# Fitting an antibody Fv to an N-acetyltransferase

The target is an N-acetyltransferase from Bacillota: MDTVYWIETPRLRLRCLTPEDAPALWSCRNDPLCAQYQHWADTSPEAIRQWIEQFRSCRFLSQEPEQHYAICQKEGQMVGDLSWFYNPSDRCITLGYTIARPYQRKGYAFEILSALIRRAREEFPMLDLVALVEPENIPSIRLLEKLGFQQECWAEKIHSFIYSIPAENQNGADAL

The starting antibody Fv is: VH: QVQLQESGPGLVKPSQTLSLTCSFSGFSEPVSSISAGWIRQPSGKGLEWLAYINRSDITYYNPSLKSRLTISKDTSKNQVSLKITSVTAADTAVYFCARIRYFIFAYWGQGTLVTVSS VL: DIQMTQSTSSLSASVGDRVTITCRASQRIDIFLAWYQQKPGKAVKLLIYYAAVLQSGVPSRFSGSGSGTDYTLTISSLQQEDFATYFCQQDDKFPFTFGQGTKLEIK

Co-folded model of the target and the binder:
Amino acid sequence: MDTVYWIETPRLRLRCLTPEDAPALWSCRNDPLCAQYQHWADTSPEAIRQWIEQFRSCRFLSQEPEQHYAICQKEGQMVGDLSWFYNPSDRCITLGYTIARPYQRKGYAFEILSALIRRAREEFPMLDLVALVEPENIPSIRLLEKLGFQQECWAEKIHSFIYSIPAENQNGADAL
Amino acid sequence: QVQLQESGPGLVKPSQTLSLTCSFSGFSEPVSSISAGWIRQPSGKGLEWLAYINRSDITYYNPSLKSRLTISKDTSKNQVSLKITSVTAADTAVYFCARIRYFIFAYWGQGTLVTVSS
Amino acid sequence: DIQMTQSTSSLSASVGDRVTITCRASQRIDIFLAWYQQKPGKAVKLLIYYAAVLQSGVPSRFSGSGSGTDYTLTISSLQQEDFATYFCQQDDKFPFTFGQGTKLEIK
Repeated sequence: MDTVYWIETPRLRLRCLTPEDAPALWSCRNDPLCAQYQHWADTSPEAIRQWIEQFRSCRFLSQEPEQHYAICQKEGQMVGDLSWFYNPSDRCITLGYTIARPYQRKGYAFEILSALIRRAREEFPMLDLVALVEPENIPSIRLLEKLGFQQECWAEKIHSFIYSIPAENQNGADAL
Repeated sequence: QVQLQESGPGLVKPSQTLSLTCSFSGFSEPVSSISAGWIRQPSGKGLEWLAYINRSDITYYNPSLKSRLTISKDTSKNQVSLKITSVTAADTAVYFCARIRYFIFAYWGQGTLVTVSS
Repeated sequence: DIQMTQSTSSLSASVGDRVTITCRASQRIDIFLAWYQQKPGKAVKLLIYYAAVLQSGVPSRFSGSGSGTDYTLTISSLQQEDFATYFCQQDDKFPFTFGQGTKLEIK
């Protein structure tokens, strides 16, 4: 009972990062196909170990500004990561994700994000869920639309669309 | 240890309002911080979801009955209530309350029979 | 509304049998399917959620599987206490809807 799993789905688990994730995270962050729409500054092995140490004591469904999680298979292999940013002044939670290339096109992002969104809507029904995506990242746009996100606006400074699932209202029957 | 218990009138006349309550005990969280809902089962028939109230008191209703349903919480009594107005014989059923987690009906009460008859 | 169909209303089996109960959704619901066990006079019990995730405290002889629109509940070795009615339910879209149930009877 040493590892806490925040979410379990048919194939995946969501947990805090551990130092043992560093090789998989390094491989993903230095893979051109994983990195092409990301703006990671320092992807050296040392920087990745320090980043994991900074975020390994994670909280789930948190109103802290920034949390990061490992997405793993039931057997423990990390297949990607997920980011959670709480912004109280904008009344939103911004989600980010990356799936490592060997695990792409298996529906993993949809599976874990679908479950996370359900948890977030239950815990924080009055907050918008937000995702940022570059217009060239067609696979992520299609995933966001499948998850129920709607395109809100264009953010010129960051070369990204802003997608959202709006906060629930009293007529929540259509929001599922 | 954890328990949900429905309470209702047993018998209601047509056109009246059916009122049900659900008492929560043994949970570490009070009613004010949970999501709950109501399901019914007419005799020999399937289950029908009626209403859901989330932890922020946002309410959701089955569209087929929406104008007749009201779900609410009474945090001082640690209870959730359901009202159904203008009942008919079609509202005769066993009524269940449930604690809902992430739209999953995780814990159910034993149910209470309500008969609509003159 | 998403219709949930359990084509078998009643199923006879013996203690020790492997039993499979099926459920079909009228449209894709992905992982958002749950299985429940109902016995007369008792609270309904959640067995499986997200199509395949076993609820805490439920015996490991119960398992769920399925994708798209077709789902199954499997009991690997039937026990005396497993004779009950089993319902599937989708939680993908409002309104939440249930299958009509499959009654598992002793042979």

The site centres on a target helix running from F110 to E123, which presents basic R118 and R119 beside acidic E122 and E123. Around it lie the E8 to P10 segment, the loop at P125 and the C-terminal tail, E168 to L176.

Antibody residues are marked heavy or light, and numbering is sequential along each chain. All structures and effects on binding are computed from models of the complex, not measured. Each mutant is built on, and compared with, the incumbent, the best design so far.

## CDR-L2 and the central helix

Light Y50 rests against target A115. What does light Y50Q do?

Result: The mutant ranks worse, and the starting design stays. The model cannot place it reliably, so its contacts are unknown. Glutamine may cover the small alanine less well than a broad ring does.

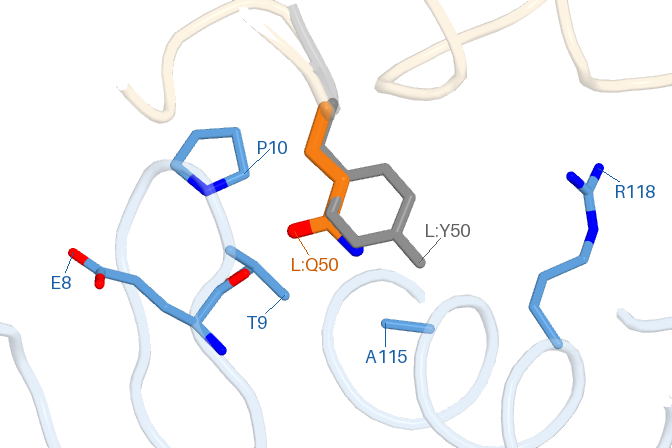
Light Y50Q is overlaid on the incumbent's pose near target P10, A115 and R118, with the old side chain gray, the new one orange and target residues blue. Each close-up shows one of several predicted models, with close polar atoms joined by dashes; the discussion ignores those that don't recur across predictions.

## CDR-H2, the loop and the tail

Heavy Y60 hydrogen-bonds to target E168 and lies against G172. How does heavy Y60K fare?

Result: Predicted affinity rises sharply, and this mutant becomes the incumbent. Lysine bonds to the backbone of target G172, while heavy R55 gains contact with target P125 and heavy I58 with target N169. A flexible, positive donor probably suits this acidic tail and its exposed carbonyls.

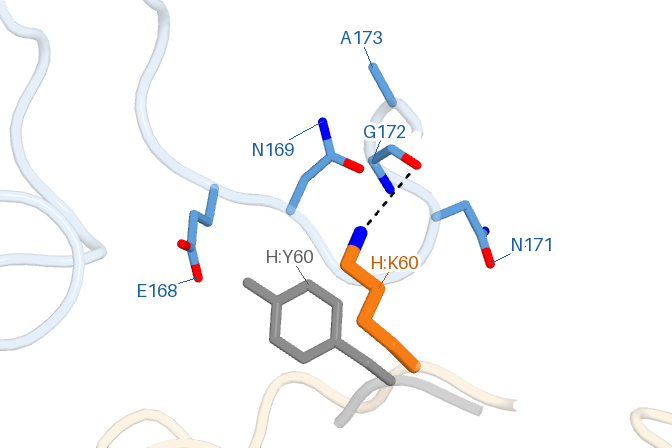
Heavy Y60K is shown beside target E168, N169 and G172.

Heavy S56 now touches target M126. What follows from heavy S56A?

Result: The mutation is predicted to boost binding and is kept. Alanine contacts both target P125 and M126, and the backbone of heavy T59 gains a hydrogen bond to target Q170. A methyl group plausibly suits the two nonpolar neighbours better than a hydroxyl.

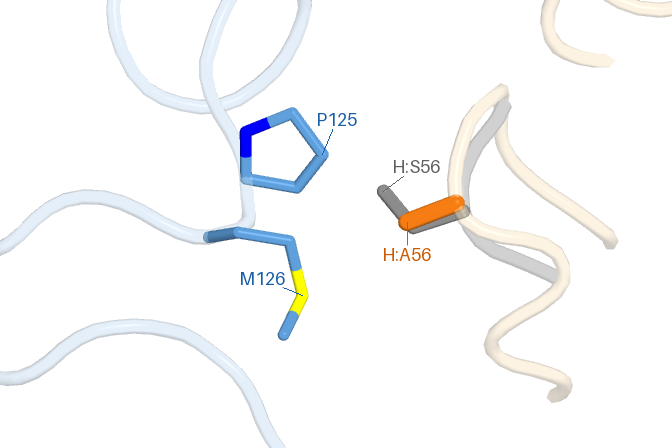
Heavy S56A is shown with target P125 and M126.

## Both chains across the site

Heavy I58 contacts target E168 and N169, heavy F103 meets target R118 and L176, and light F96 also touches L176. What is the effect of heavy I58P + heavy F103E + light F96L?

Result: This mutant comes out far behind in the prediction, with no dependable binding geometry. Proline may distort CDR-H2, and losing two rings may uncover target L176, but the effects cannot be separated.

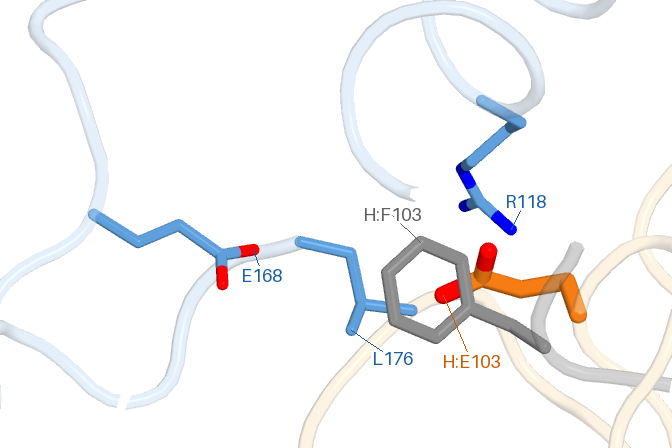
Heavy F103E is overlaid on the incumbent's pose near target R118, E168 and L176.

Light Y50 still sits on target A115. How does light Y50L compare?

Result: It is predicted to bind much more weakly, and its placement is uncertain. Since both polar glutamine and nonpolar leucine fall short, tyrosine's shape, perhaps with its hydroxyl, seems to matter more than hydrophobicity alone.

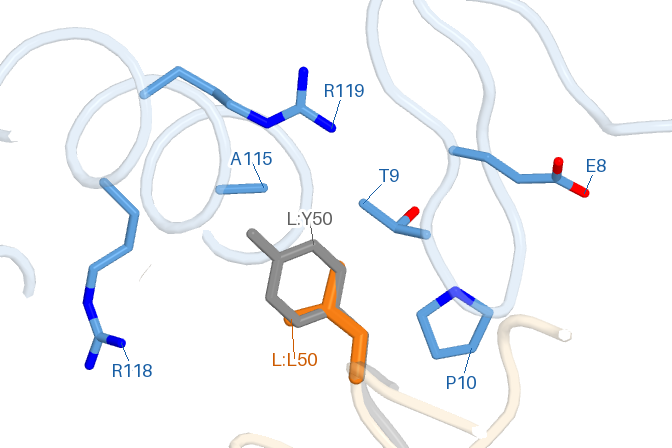
Light Y50L is overlaid on the incumbent's pose near target P10, A115 and R119.

Heavy I58 lies along target E168 and N169. What happens with heavy I58R?

Result: Predicted affinity falls, so isoleucine stays. Arginine touches target E168 and Q170 and bonds to the N169 backbone. However, heavy T59 loses its hydrogen bonds to target Q170, and heavy A56 loses target M126. The longer side chain apparently costs its neighbours more than it adds.

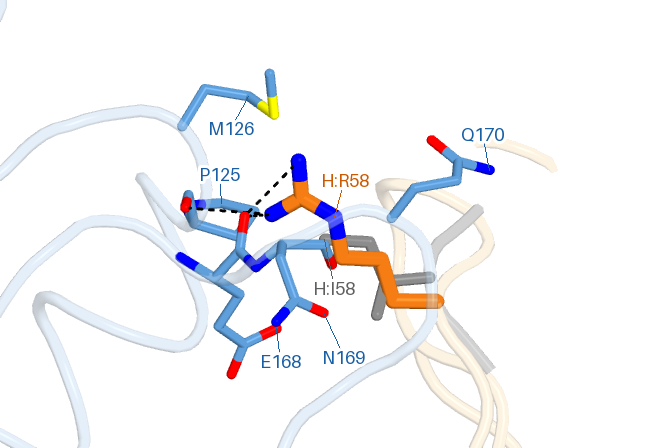
Heavy I58R is shown among target M126, E168, N169 and Q170.

Light I31 touches target P10, light K93 grazes target D174 and L176, and light F96 contacts L176. Where does light I31F + K93R + F96W rank?

Result: It ranks far worse, and no trustworthy complex emerges. Every replacement is larger, so crowding is plausible, though no single mutation can be blamed.

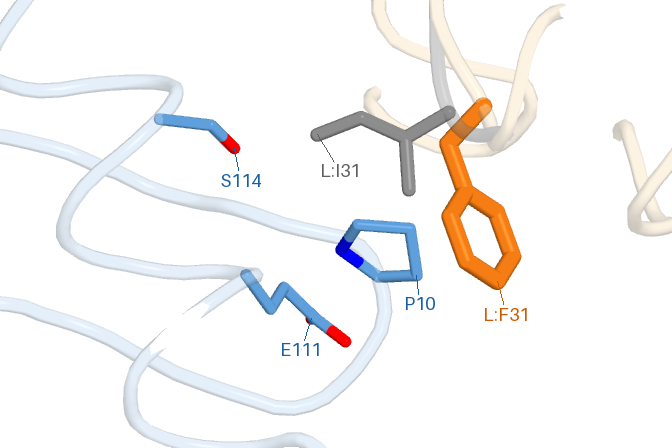
Light I31F is overlaid on the incumbent's pose near target P10, E111 and S114.

## Along the helix to its acidic end

Heavy R55 forms a salt bridge with target E123, bonds to its backbone and leans on P125. Heavy D57 skims target Q170, and light Y50 covers target A115. What does heavy R55Y + heavy D57W + light Y50F do?

Result: The combination is predicted to diminish binding greatly, leaving the pose unresolved. Removing arginine's charge is one likely cause, but this mutant cannot show what each change contributes.

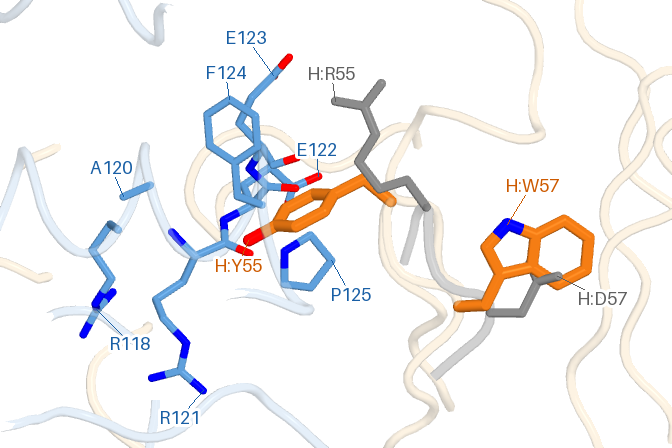
Heavy R55Y + D57W is overlaid on the incumbent's pose near target E122, E123 and P125.

With heavy R55 still paired to target E123 and touching P125, what does heavy R55M do alone?

Result: Predicted affinity falls steeply, and arginine stays. Methionine lies against target E122 and E123 without the salt bridge or backbone bond, and heavy Y102 loses contact with target R118. A long side chain seems insufficient here without charge and hydrogen-bond donors.

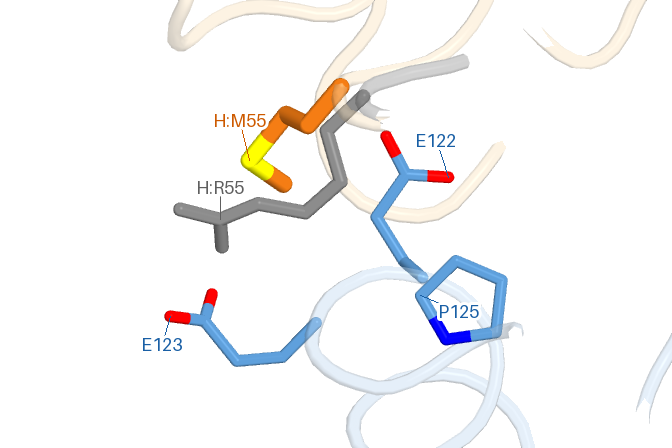
Heavy R55M is shown with target E122, E123 and P125.

## Where the helix meets the tail

Heavy F103, in CDR-H3, packs against target R118 and L176. How does heavy F103I fare?

Result: It comes out behind in the prediction and is dropped. Isoleucine keeps target R118, but neither it nor light F96 reaches target L176. Heavy K60 loses its bond to target G172, and heavy Y102 its contact with target R118, although heavy K66 gains a salt bridge to target D174. The ring probably helps hold helix and tail in place together.

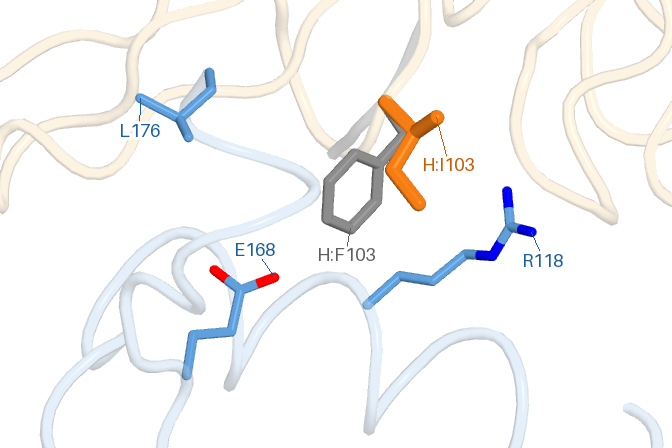
Heavy F103I is shown with target R118, E168 and L176.

Heavy K60 bonds to the target G172 backbone, heavy F103 spans target R118 and L176, and light D92 holds R118 by a salt bridge and a backbone hydrogen bond. What comes of heavy K60R + heavy F103Y + light D92Y?

Result: The mutant is predicted to bind more tightly and becomes the incumbent. Heavy R60 bonds to the backbone of target N169 and Q170. Heavy Y103 keeps the ring's contacts and adds a hydrogen bond to target E168. Light Y92 gives up the salt bridge, but its backbone still bonds to target R118. The new bonds to the tail may outweigh that loss, though no mutation is tested alone.

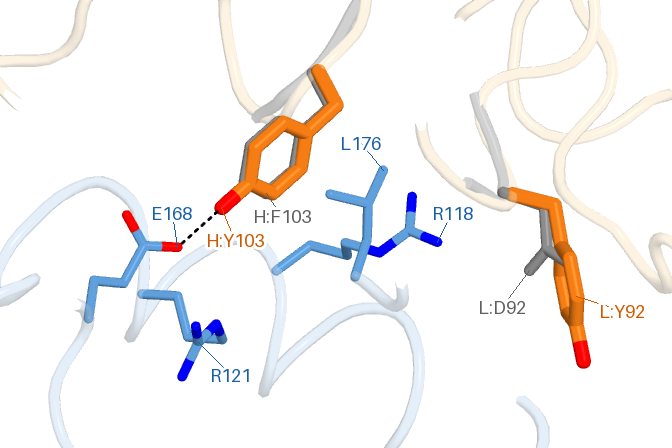
Heavy F103Y + light D92Y is shown with target R118, R121, E168 and L176.

Heavy D57 only brushes target Q170. What does heavy D57N change?

Result: The prediction is essentially level, and the incumbent stays. Asparagine makes the same glancing contact, suggesting that charge matters little here.

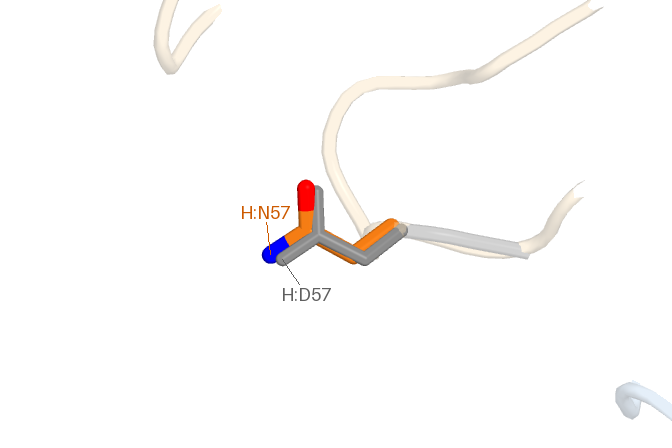
Heavy D57N is shown with no target residue near enough to draw.

Heavy Y102 hydrogen-bonds to target R119 and rests on R119 and E122. What is the effect of heavy Y102F?

Result: The mutant ranks much worse and cannot be positioned with confidence. Only the hydroxyl is removed, which points to its bond with target R119 as an important anchor.

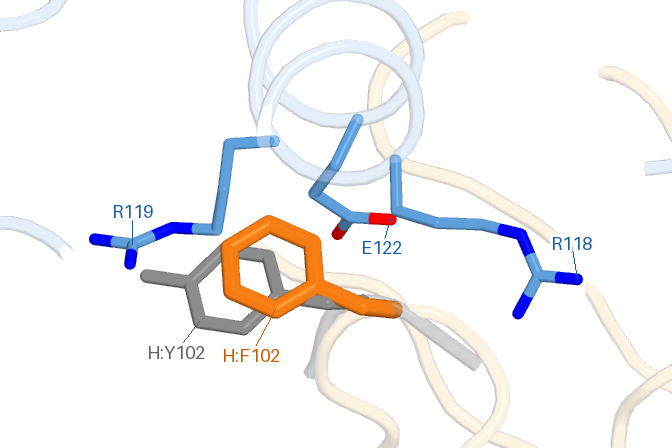
Heavy Y102F is overlaid on the incumbent's pose near target R118, R119 and E122.

Light F94, in CDR-L3, lies against target D174 and L176 and bonds to D174 backbone to backbone. How does light F94L compare?

Result: Predicted affinity falls substantially, with no reliable pose to inspect. Leucine could make the same backbone bond, so the ring's packing may be what seats the tail.

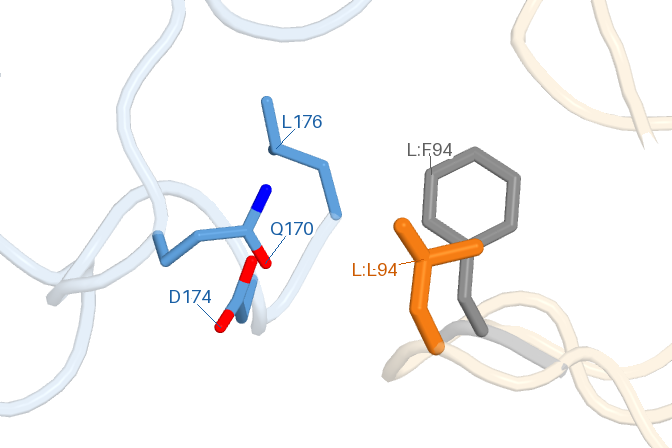
Light F94L is shown with target Q170, D174 and L176.

## The whole interface

The best design carries heavy S56A + heavy Y60R + heavy F103Y + light D92Y. It ranks far better than the start, and its interface is confidently predicted.

Its sequence is: VH: QVQLQESGPGLVKPSQTLSLTCSFSGFSEPVSSISAGWIRQPSGKGLEWLAYINRADITRYNPSLKSRLTISKDTSKNQVSLKITSVTAADTAVYFCARIRYYIFAYWGQGTLVTVSS VL: DIQMTQSTSSLSASVGDRVTITCRASQRIDIFLAWYQQKPGKAVKLLIYYAAVLQSGVPSRFSGSGSGTDYTLTISSLQQEDFATYFCQQDYKFPFTFGQGTKLEIK

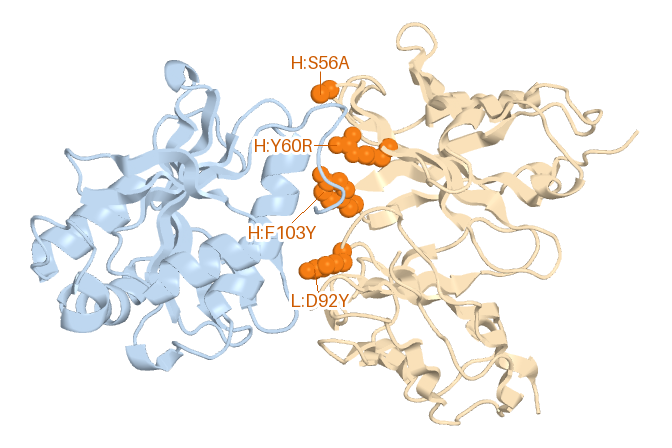
The final complex shows the target in pale blue, the antibody in pale orange and side chains that differ from the start as orange spheres.

Along the helix, the predictions favor arginine at heavy 55 for target E123, tyrosine at heavy 102 for target R119, and tyrosine at light 50 over target A115. The backbones of light 91 and 92 hold target R118.

At the tail, they favor aromatic rings at heavy 103 and light 94 around target L176, with lysine or arginine at heavy 60 to reach the target backbone. Beside the target's P125 loop, alanine is preferred to serine at heavy 56.

The predictions argue against trading those rings for aliphatic side chains, removing the hydroxyl at heavy 102 or the charge at heavy 55, and placing arginine at heavy 58, where a new bond comes with the loss of neighbouring ones.